Engineer: This site asks a binder to cover aromatic rings and prolines while also satisfying charged side chains and exposed backbone. The target is a DUF4384 domain-containing protein from Thermaceae.

Target sequence: MRKLMLFLGLAGLLSACTVTTQGGARVNLRFGVDLTPTIIRLEPDRGPGSTYFVGEFVKFYLSLDRPGYVALVAIDPNGQTYEFSRYYLQAGSHLLSGPQGNPNFGFQLRPPRGLERVRAIYTDSPYPPGFTFSGVYTYETWDRQTSIYLRQTGARIRDVAETYFYIR

Starting 86-residue minibinder: MKVNKIKKELKDTGYILKVLSAHRGIVVFKVTNKKGKVRQVNLSSNSDDEDAPVYFNGFPGAKFKFTKKEKKEIIEFYKELRKKLK

The predicted pose of the binder on its target:
Amino acid sequence: MRKLMLFLGLAGLLSACTVTTQGGARVNLRFGVDLTPTIIRLEPDRGPGSTYFVGEFVKFYLSLDRPGYVALVAIDPNGQTYEFSRYYLQAGSHLLSGPQGNPNFGFQLRPPRGLERVRAIYTDSPYPPGFTFSGVYTYETWDRQTSIYLRQTGARIRDVAETYFYIR
Amino acid sequence: MKVNKIKKELKDTGYILKVLSAHRGIVVFKVTNKKGKVRQVNLSSNSDDEDAPVYFNGFPGAKFKFTKKEKKEIIEFYKELRKKLK
């Protein structure tokens, strides 16, 4: 079963194929757009798959190979999607913790308890106004929501990284 | 209630705030000025306590400015929304 059919169910896979050649951005089968690996690292501060309790704060390690715009978005244990931060970042390693410019915060964790999945979405152009992640999705349809976001940005260079943790 | 139908007009500038998302103490607003320019502003707090600080994130610097009175107005709207939409 092909990921493009799972995620978009529409492109007929676009005859998309994996290309490993020089300078060749690939059509990503999951999101139906070309991705360039610009996000080197995305992890919660306790590591992927770690556990936090309600009321605790999570921070994220994020590393970029070039400057650009990053949106942090999530799907909670009940399928509710949301954007929780956005940044313009230089190349290099960052510890992301709440509103931009305040390293002493984190993102405070609240119910519902369970598995939290996080995406960092890199683009070389600004986030389009009037779109944010909201609504209830399955993991499969969340890929479609992400695909729509990526297409609406007008970016020439895009990447998506994912991580997860548990809220107890 | 659908969050995308929730709007507020700011008293001083007449800017229109439209709620795009409200979840886990984070509210994302679309802000439109009278010339039709659009920005997004995220408000968040680390707790629902009445005295807890409210933070603005993603606010564009030079192209949009809120007065001190308007920031208070937005914070009060945020606090109403987080009670209503939780």
């Amino acid at each position: 079963m092909r990921k493009l059919m799972l995620f978009l169910g529409l492109a007929g896979l676009l005859s998309a194929c994996t290309v490993t050649t020089q300078g060749g951005a690939r059509v990503n089968l999951r999101f139906g757009v070309d991705l360039t690996p610009t996000i080197i690292r995305l992890e919660p501060d306790r590591g992927p798959g770690s556990t936090y309790f309600v009321g605790e704060f999570v921070k994220f390690y994020l590393s970029l190979d070039r400057p650009g715009y990053v949106a942090l978005v999530a799907i909670d244990p009940n399928g509710q999607t949301y954007e929780f931060s956005r940044y313009y970042l230089q190349a290099g390693s960052h510890l992301l913790s709440g509103p931009q410019g305040n390293p002493n915060f984190g993102f405070q964790l609240r119910p519902p308890r369970g598995l939290e999945r996080v995406r960092a979405i890199y683009t070389d152009s600004p986030y389009p106004p009037g779109f944010t992640f909201s609504g209830v999705y399955t993991y499969e349809t969340w890929d479609r929501q992400t695909s729509i976001y990526l297409r609406q940005t007008g970016a020439r260079i895009r990447d998506v990284a994912e991580t997860y943790f548990y809220i107890r | 209630m659908k969050v995308n139908k929730i709007k507020k007009e700011l008293k001083d500038t007449g800017y229109i705030l439209k709620v795009l998302s409200a979840h886990r103490g984070i509210v994302v607003f679309k802000v439109t000025n009278k010339k039709g320019k659009v920005r997004q502003v995220n408000l968040s707090s680390n707790s629902d306590d009445e005295d807890a600080p409210v933070y603005f994130n993603g606010f564009p610097g030079a192209k949009f400015k809120f007065t001190k009175k308007e920031k208070k107005e937005i914070i009060e709207f945020y606090k109403e929304l987080r009670k209503k939409l939780k």

Analyst: Every structure and binding outcome we discuss is predicted by a model rather than measured.

Engineer: The first step combines H23F and N57K. Binder His23 hydrogen-bonds to target Asp76 and rests against Gln80 and Tyr82; binder Asn57 bonds to target Ser85 and touches Pro99.

Analyst: The predicted effect is strongly negative, with no reliable pose. Phenylalanine cannot keep histidine's hydrogen bond, though either mutation could be responsible.

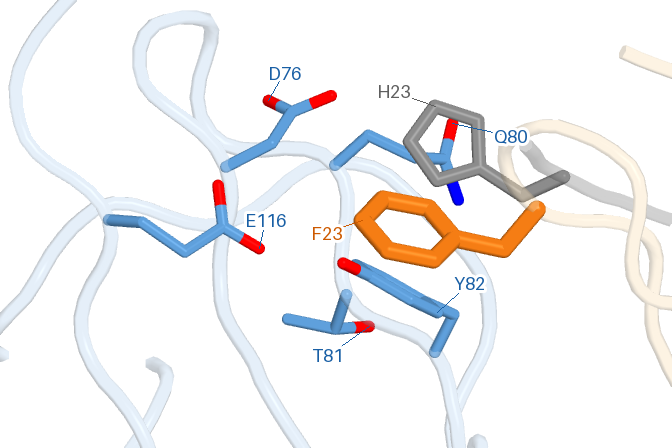
H23F overlaid on the earlier pose near target Asp76 and Tyr82, with the old side chain gray, the new orange and target residues blue. Dashes in these pictures mark polar contacts in a single prediction; the text counts only contacts that most of the models share.

Engineer: What about I26V, K30G and N42Y, all in strands? Binder Ile26 lies against target Tyr82 and Phe84; the other two graze target Gly130 and Glu83, respectively.

Analyst: They are predicted to weaken binding greatly, and placement becomes uncertain. Reduced aromatic coverage, a loosened strand or crowding might each contribute.

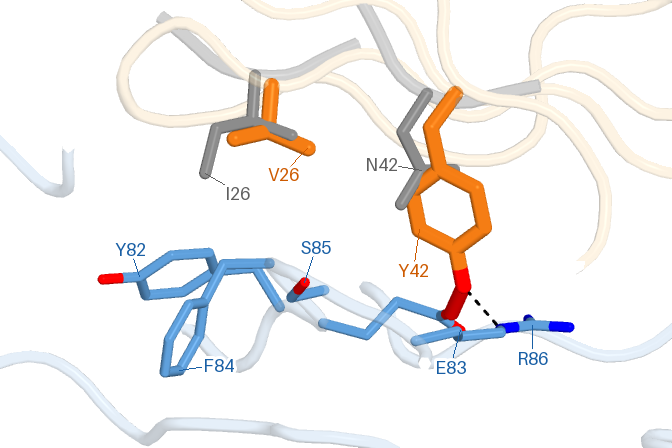
N42Y and I26V beside target Tyr82, Glu83 and Phe84.

Engineer: And R24L with S44Y? The binder's loop residue Arg24 forms a salt bridge with target Glu116 and hydrogen-bonds to Tyr82 and the backbone of Arg110 and Pro112. Binder Ser44 skims target Pro99.

Analyst: The predicted effect is very negative, leaving no dependable complex. Leucine cannot replace those polar links, a plausible cause, although the tyrosine may also matter.

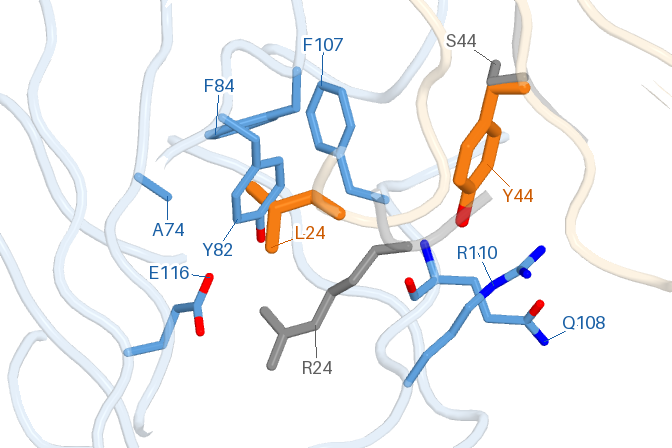
R24L and S44Y superimposed on the earlier pose, near target Tyr82, Arg110 and Glu116.

Engineer: Next are Q40Y and N46L. Binder Gln40, in a strand, bonds to the target's Gly130 backbone; binder Asn46, in a loop, touches target Phe57.

Analyst: The pair is predicted to weaken binding. The pose is too uncertain for contacts to explain why.

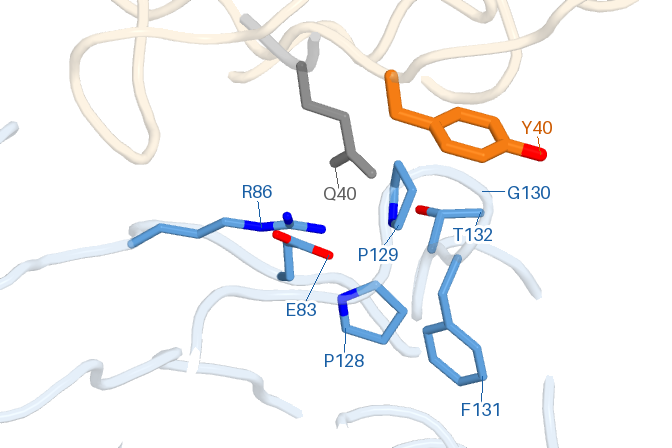
Q40Y near target Pro129, Gly130 and Phe131.

Engineer: How about N46Q, at that same contact with target Phe57, plus F59Q, at a loop position with no steady partner?

Analyst: The predicted effect is positive, and both enter the baseline. Binder Gln46 keeps target Phe57 and bonds to the Gly106 backbone, perhaps through its longer reach. Binder Gln59 brushes target Pro126 and Tyr127, while binder Asn57 gains a bond to the target's Arg86 backbone. Neither mutation can be credited alone.

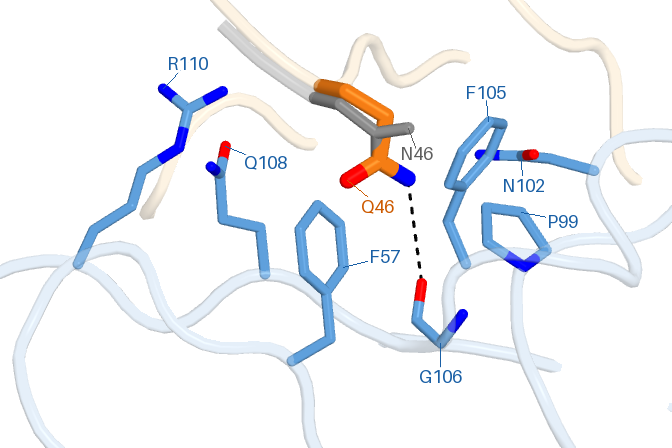
N46Q with target Phe57 and Gly106.

Engineer: What of L20Y and S44F? The binder's strand residue Leu20 sits against target Gly130 and Thr132, and binder Ser44 hardly reaches target Pro99.

Analyst: Binding is predicted to weaken sharply, without a clear docking arrangement. One or both rings may be too bulky.

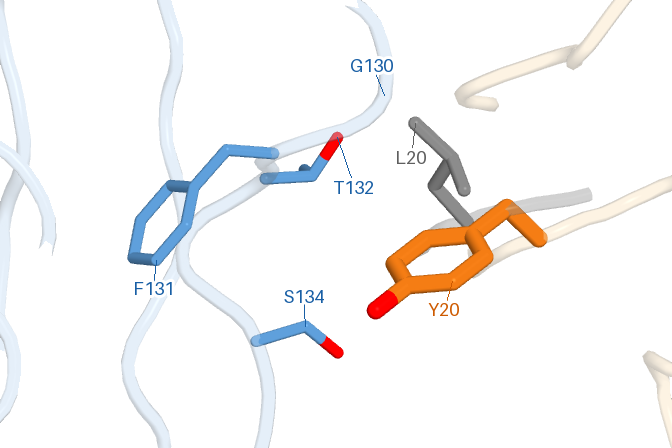
L20Y beside target Gly130, Thr132 and Ser134.

Engineer: And K30Y alone? In this baseline, binder Lys30 leans on target Gly130.

Analyst: Its predicted effect is strongly negative, and the pose is unresolved. A flexible chain may fit this target loop better than a ring.

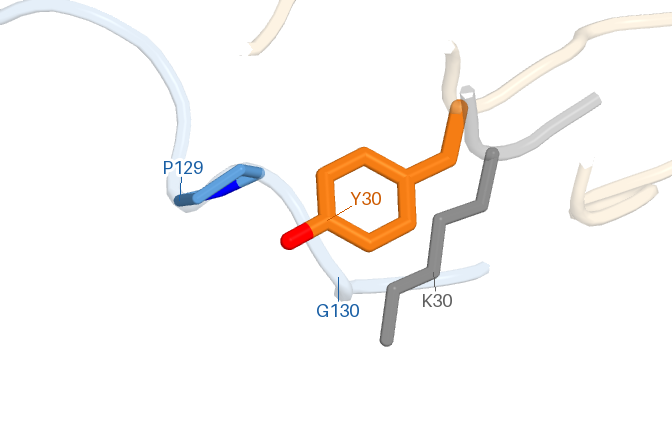
K30Y near target Pro129 and Gly130.

Engineer: This step joins I26V, Q46I and D48Q. Binder Ile26 covers target Tyr82 and Phe84, binder Gln46 meets target Phe57 and Gly106, and binder Asp48 pairs with target Arg110.

Analyst: Together they are predicted to weaken binding severely, with no trustworthy placement. Packing, a hydrogen bond and a salt bridge are all at risk, so the cause is unclear.

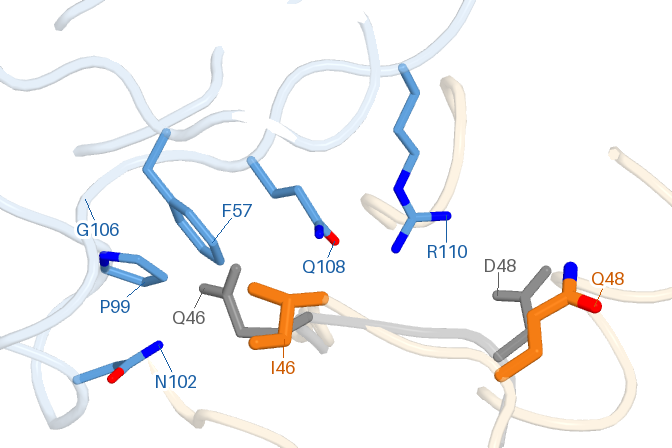
Q46I and D48Q laid over the earlier pose, with target Phe57, Gly106 and Arg110.

Engineer: What does N57D do? Binder Asn57, on a strand, currently bonds to the backbone of target Arg86.

Analyst: It is predicted to strengthen binding and is carried forward. Binder Asp57 hydrogen-bonds to target Ser85. A carboxylate is a good acceptor, and its charge may suit the neighboring Arg86.

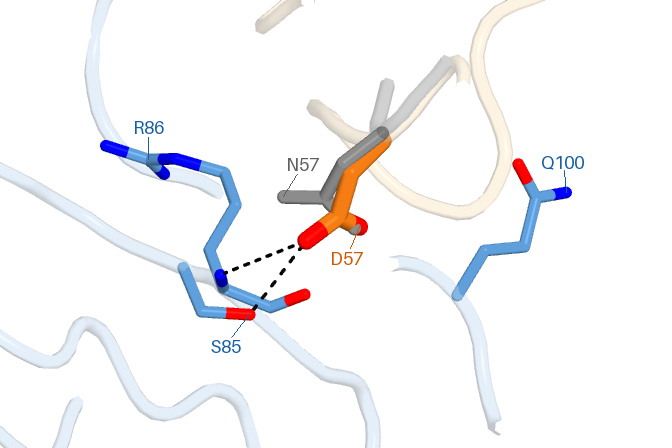
N57D with target Ser85, Arg86 and Gln100.

Engineer: Now take N42Q, D57E and G58A. Binder Asn42 bonds to target Glu83, binder Asp57 to target Ser85, and binder Gly58 grazes target Arg86.

Analyst: The predicted effect is about neutral, so the baseline stays. Binder Gln42 bonds to the target's Phe84 backbone, and binder Glu57 meets target Pro99. Packing is gained at target Arg86 but reduced at Tyr82 and Tyr88, possibly balancing out.

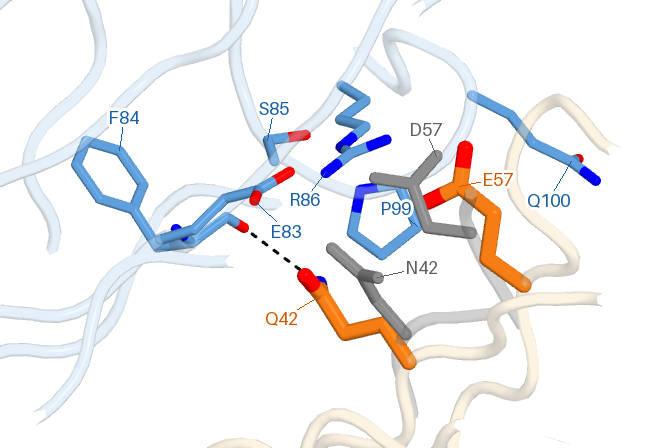
D57E and N42Q near target Phe84, Ser85 and Pro99.

Engineer: And N42Q by itself, changing the partner of target Glu83?

Analyst: The predicted effect is heavily negative. Binder Gln42 again finds the target's Phe84 backbone, and binder Tyr55 gains target Phe105, but binder Asp57 loses target Ser85. The longer amide may sit poorly with aspartate at 57.

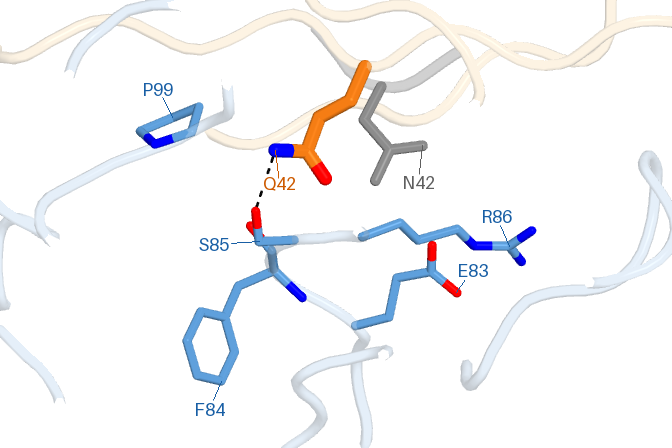
N42Q beside target Glu83, Phe84 and Ser85.

Engineer: What about V28I? Binder Val28 rests on target Thr132 from a strand.

Analyst: It is predicted to weaken binding substantially. The isoleucine contacts target Glu83 instead, suggesting little room for an extra carbon at the original spot.

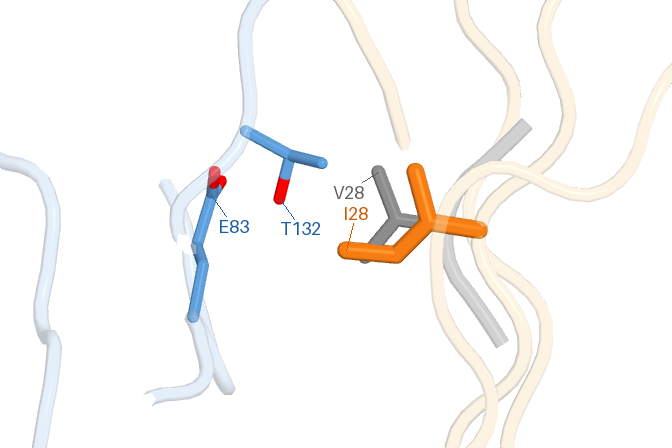
V28I with target Glu83 and Thr132.

Engineer: And Q40D? Binder Gln40 now hydrogen-bonds to target Glu83.

Analyst: A large negative effect is predicted. The aspartate forms a salt bridge with target Arg86, touches Pro129 and bonds to the Gly130 backbone. However, binder Ile26, Val28 and Tyr55 lose their packing against target Tyr82, Thr132 and Pro99, respectively. The new charge pair may pull the binder out of alignment.

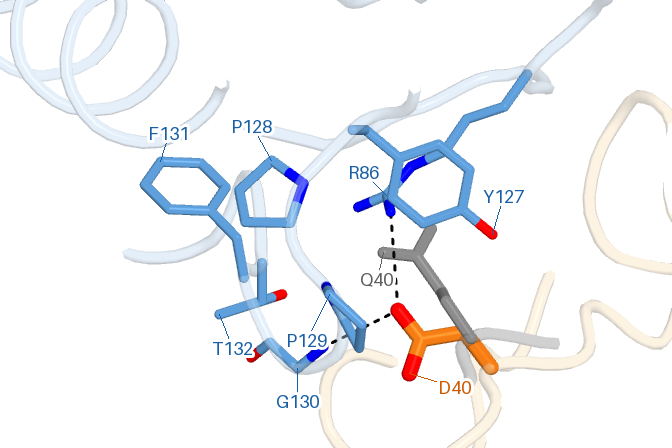
Q40D near target Arg86, Pro129 and Gly130.

Engineer: Consider H23V, F56L and P60W. Binder His23 bonds to target Asp76, binder Phe56 skims target Gln100, and the binder's loop residue Pro60 nestles against target Tyr69, Tyr87 and Tyr88.

Analyst: The predicted effect is negative. The tryptophan spreads across target residues including Tyr69, Arg86 and Tyr127 but leaves Tyr87 and Tyr88. The valine retains packing without the Asp76 bond. Either loss might outweigh the added contact.

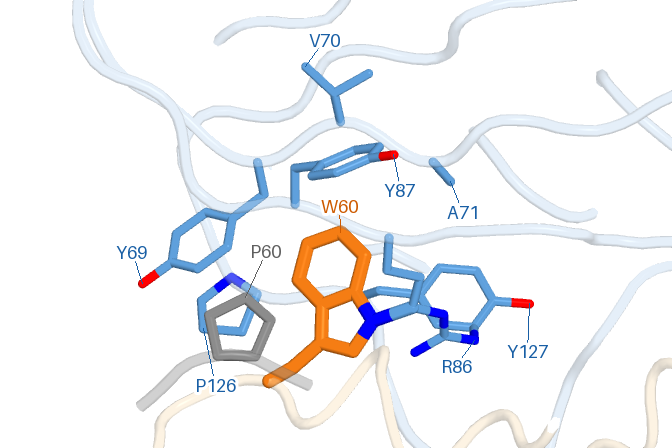
P60W among target Tyr69, Arg86, Tyr87 and Tyr127.

Engineer: How do R39H, N42Q and D57E fare? Binder Arg39 lightly touches target Pro129; binder Asn42 and Asp57 bond to target Glu83 and Ser85, respectively.

Analyst: They are predicted to strengthen binding, and all three join the baseline. Binder Gln42 packs against target Phe84 and bonds to its backbone. Binder Glu57 lies along target Pro99 and Gln100, bonding to the latter's backbone, while binder His39 remains peripheral. Glutamate at 57 may accommodate Gln42, but that pair comes out neutral alongside G58A, so the third mutation seems to matter in ways the contacts don't settle.

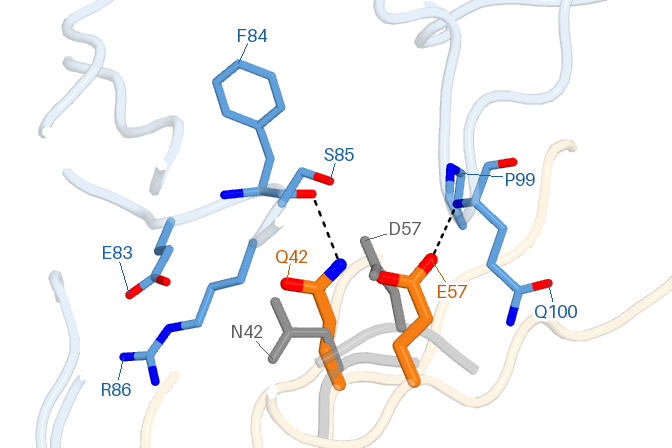
D57E and N42Q with target Phe84, Pro99 and Gln100.

Engineer: What about E57K, reversing the charge that lies against target Pro99 and Gln100?

Analyst: Binding is predicted to weaken greatly. The lysine bonds to target Ser85 and the Arg86 backbone, but binder Leu20, Ser21 and Val28 lose contacts along target Thr132 to Ser134. Positive charge near Arg86 may shift the interface.

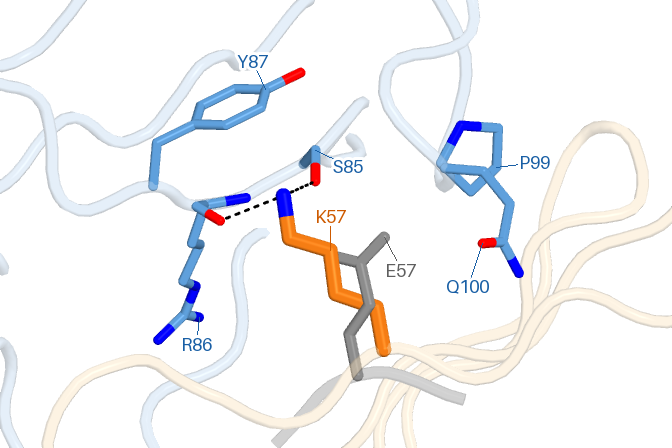
E57K near target Ser85, Arg86 and Gln100.

Engineer: Which design comes out best overall?

Analyst: The one carrying R39H, N42Q, N46Q, N57E and F59Q. Its predicted binding is far better than the start's, with a confidently modelled interface.

Final sequence: MKVNKIKKELKDTGYILKVLSAHRGIVVFKVTNKKGKVHQVQLSSQSDDEDAPVYFEGQPGAKFKFTKKEKKEIIEFYKELRKKLK

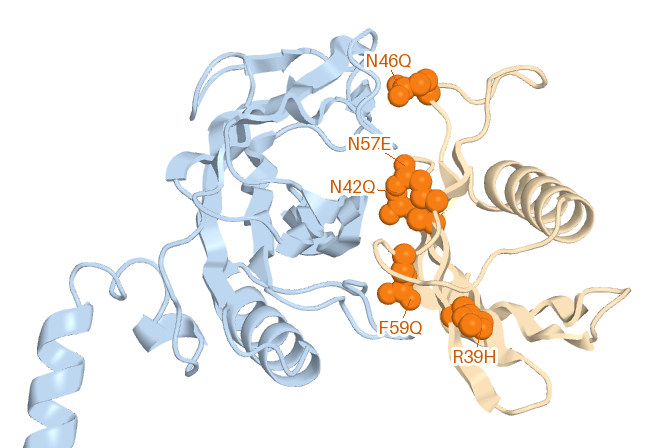
The whole final complex, with the target pale blue, the binder pale orange and side chains differing from the start as orange spheres.

Engineer: So what does this target want from a binder?

Analyst: The predictions favor aliphatic packing from binder Leu20 and Val28 at target Thr132, and from binder Ile26 at target Tyr82 and Phe84. They retain binder His23, Arg24 and Asp48 as polar partners for target Asp76, Glu116 and Arg110, respectively, and binder Pro60 against the target's tyrosines. Of these, only Val28 is mutated in isolation.

They also favor glutamines at binder positions 40, 42 and 46 that reach target backbone, and an acid at 57: aspartate with Asn42, or glutamate with Gln42. They disfavor lysine at 57, aspartate at 40, isoleucine at 28 and tyrosine at 30. Every step introducing phenylalanine, tyrosine or tryptophan is predicted to weaken binding, and a new contact seems a poor trade when established ones are lost.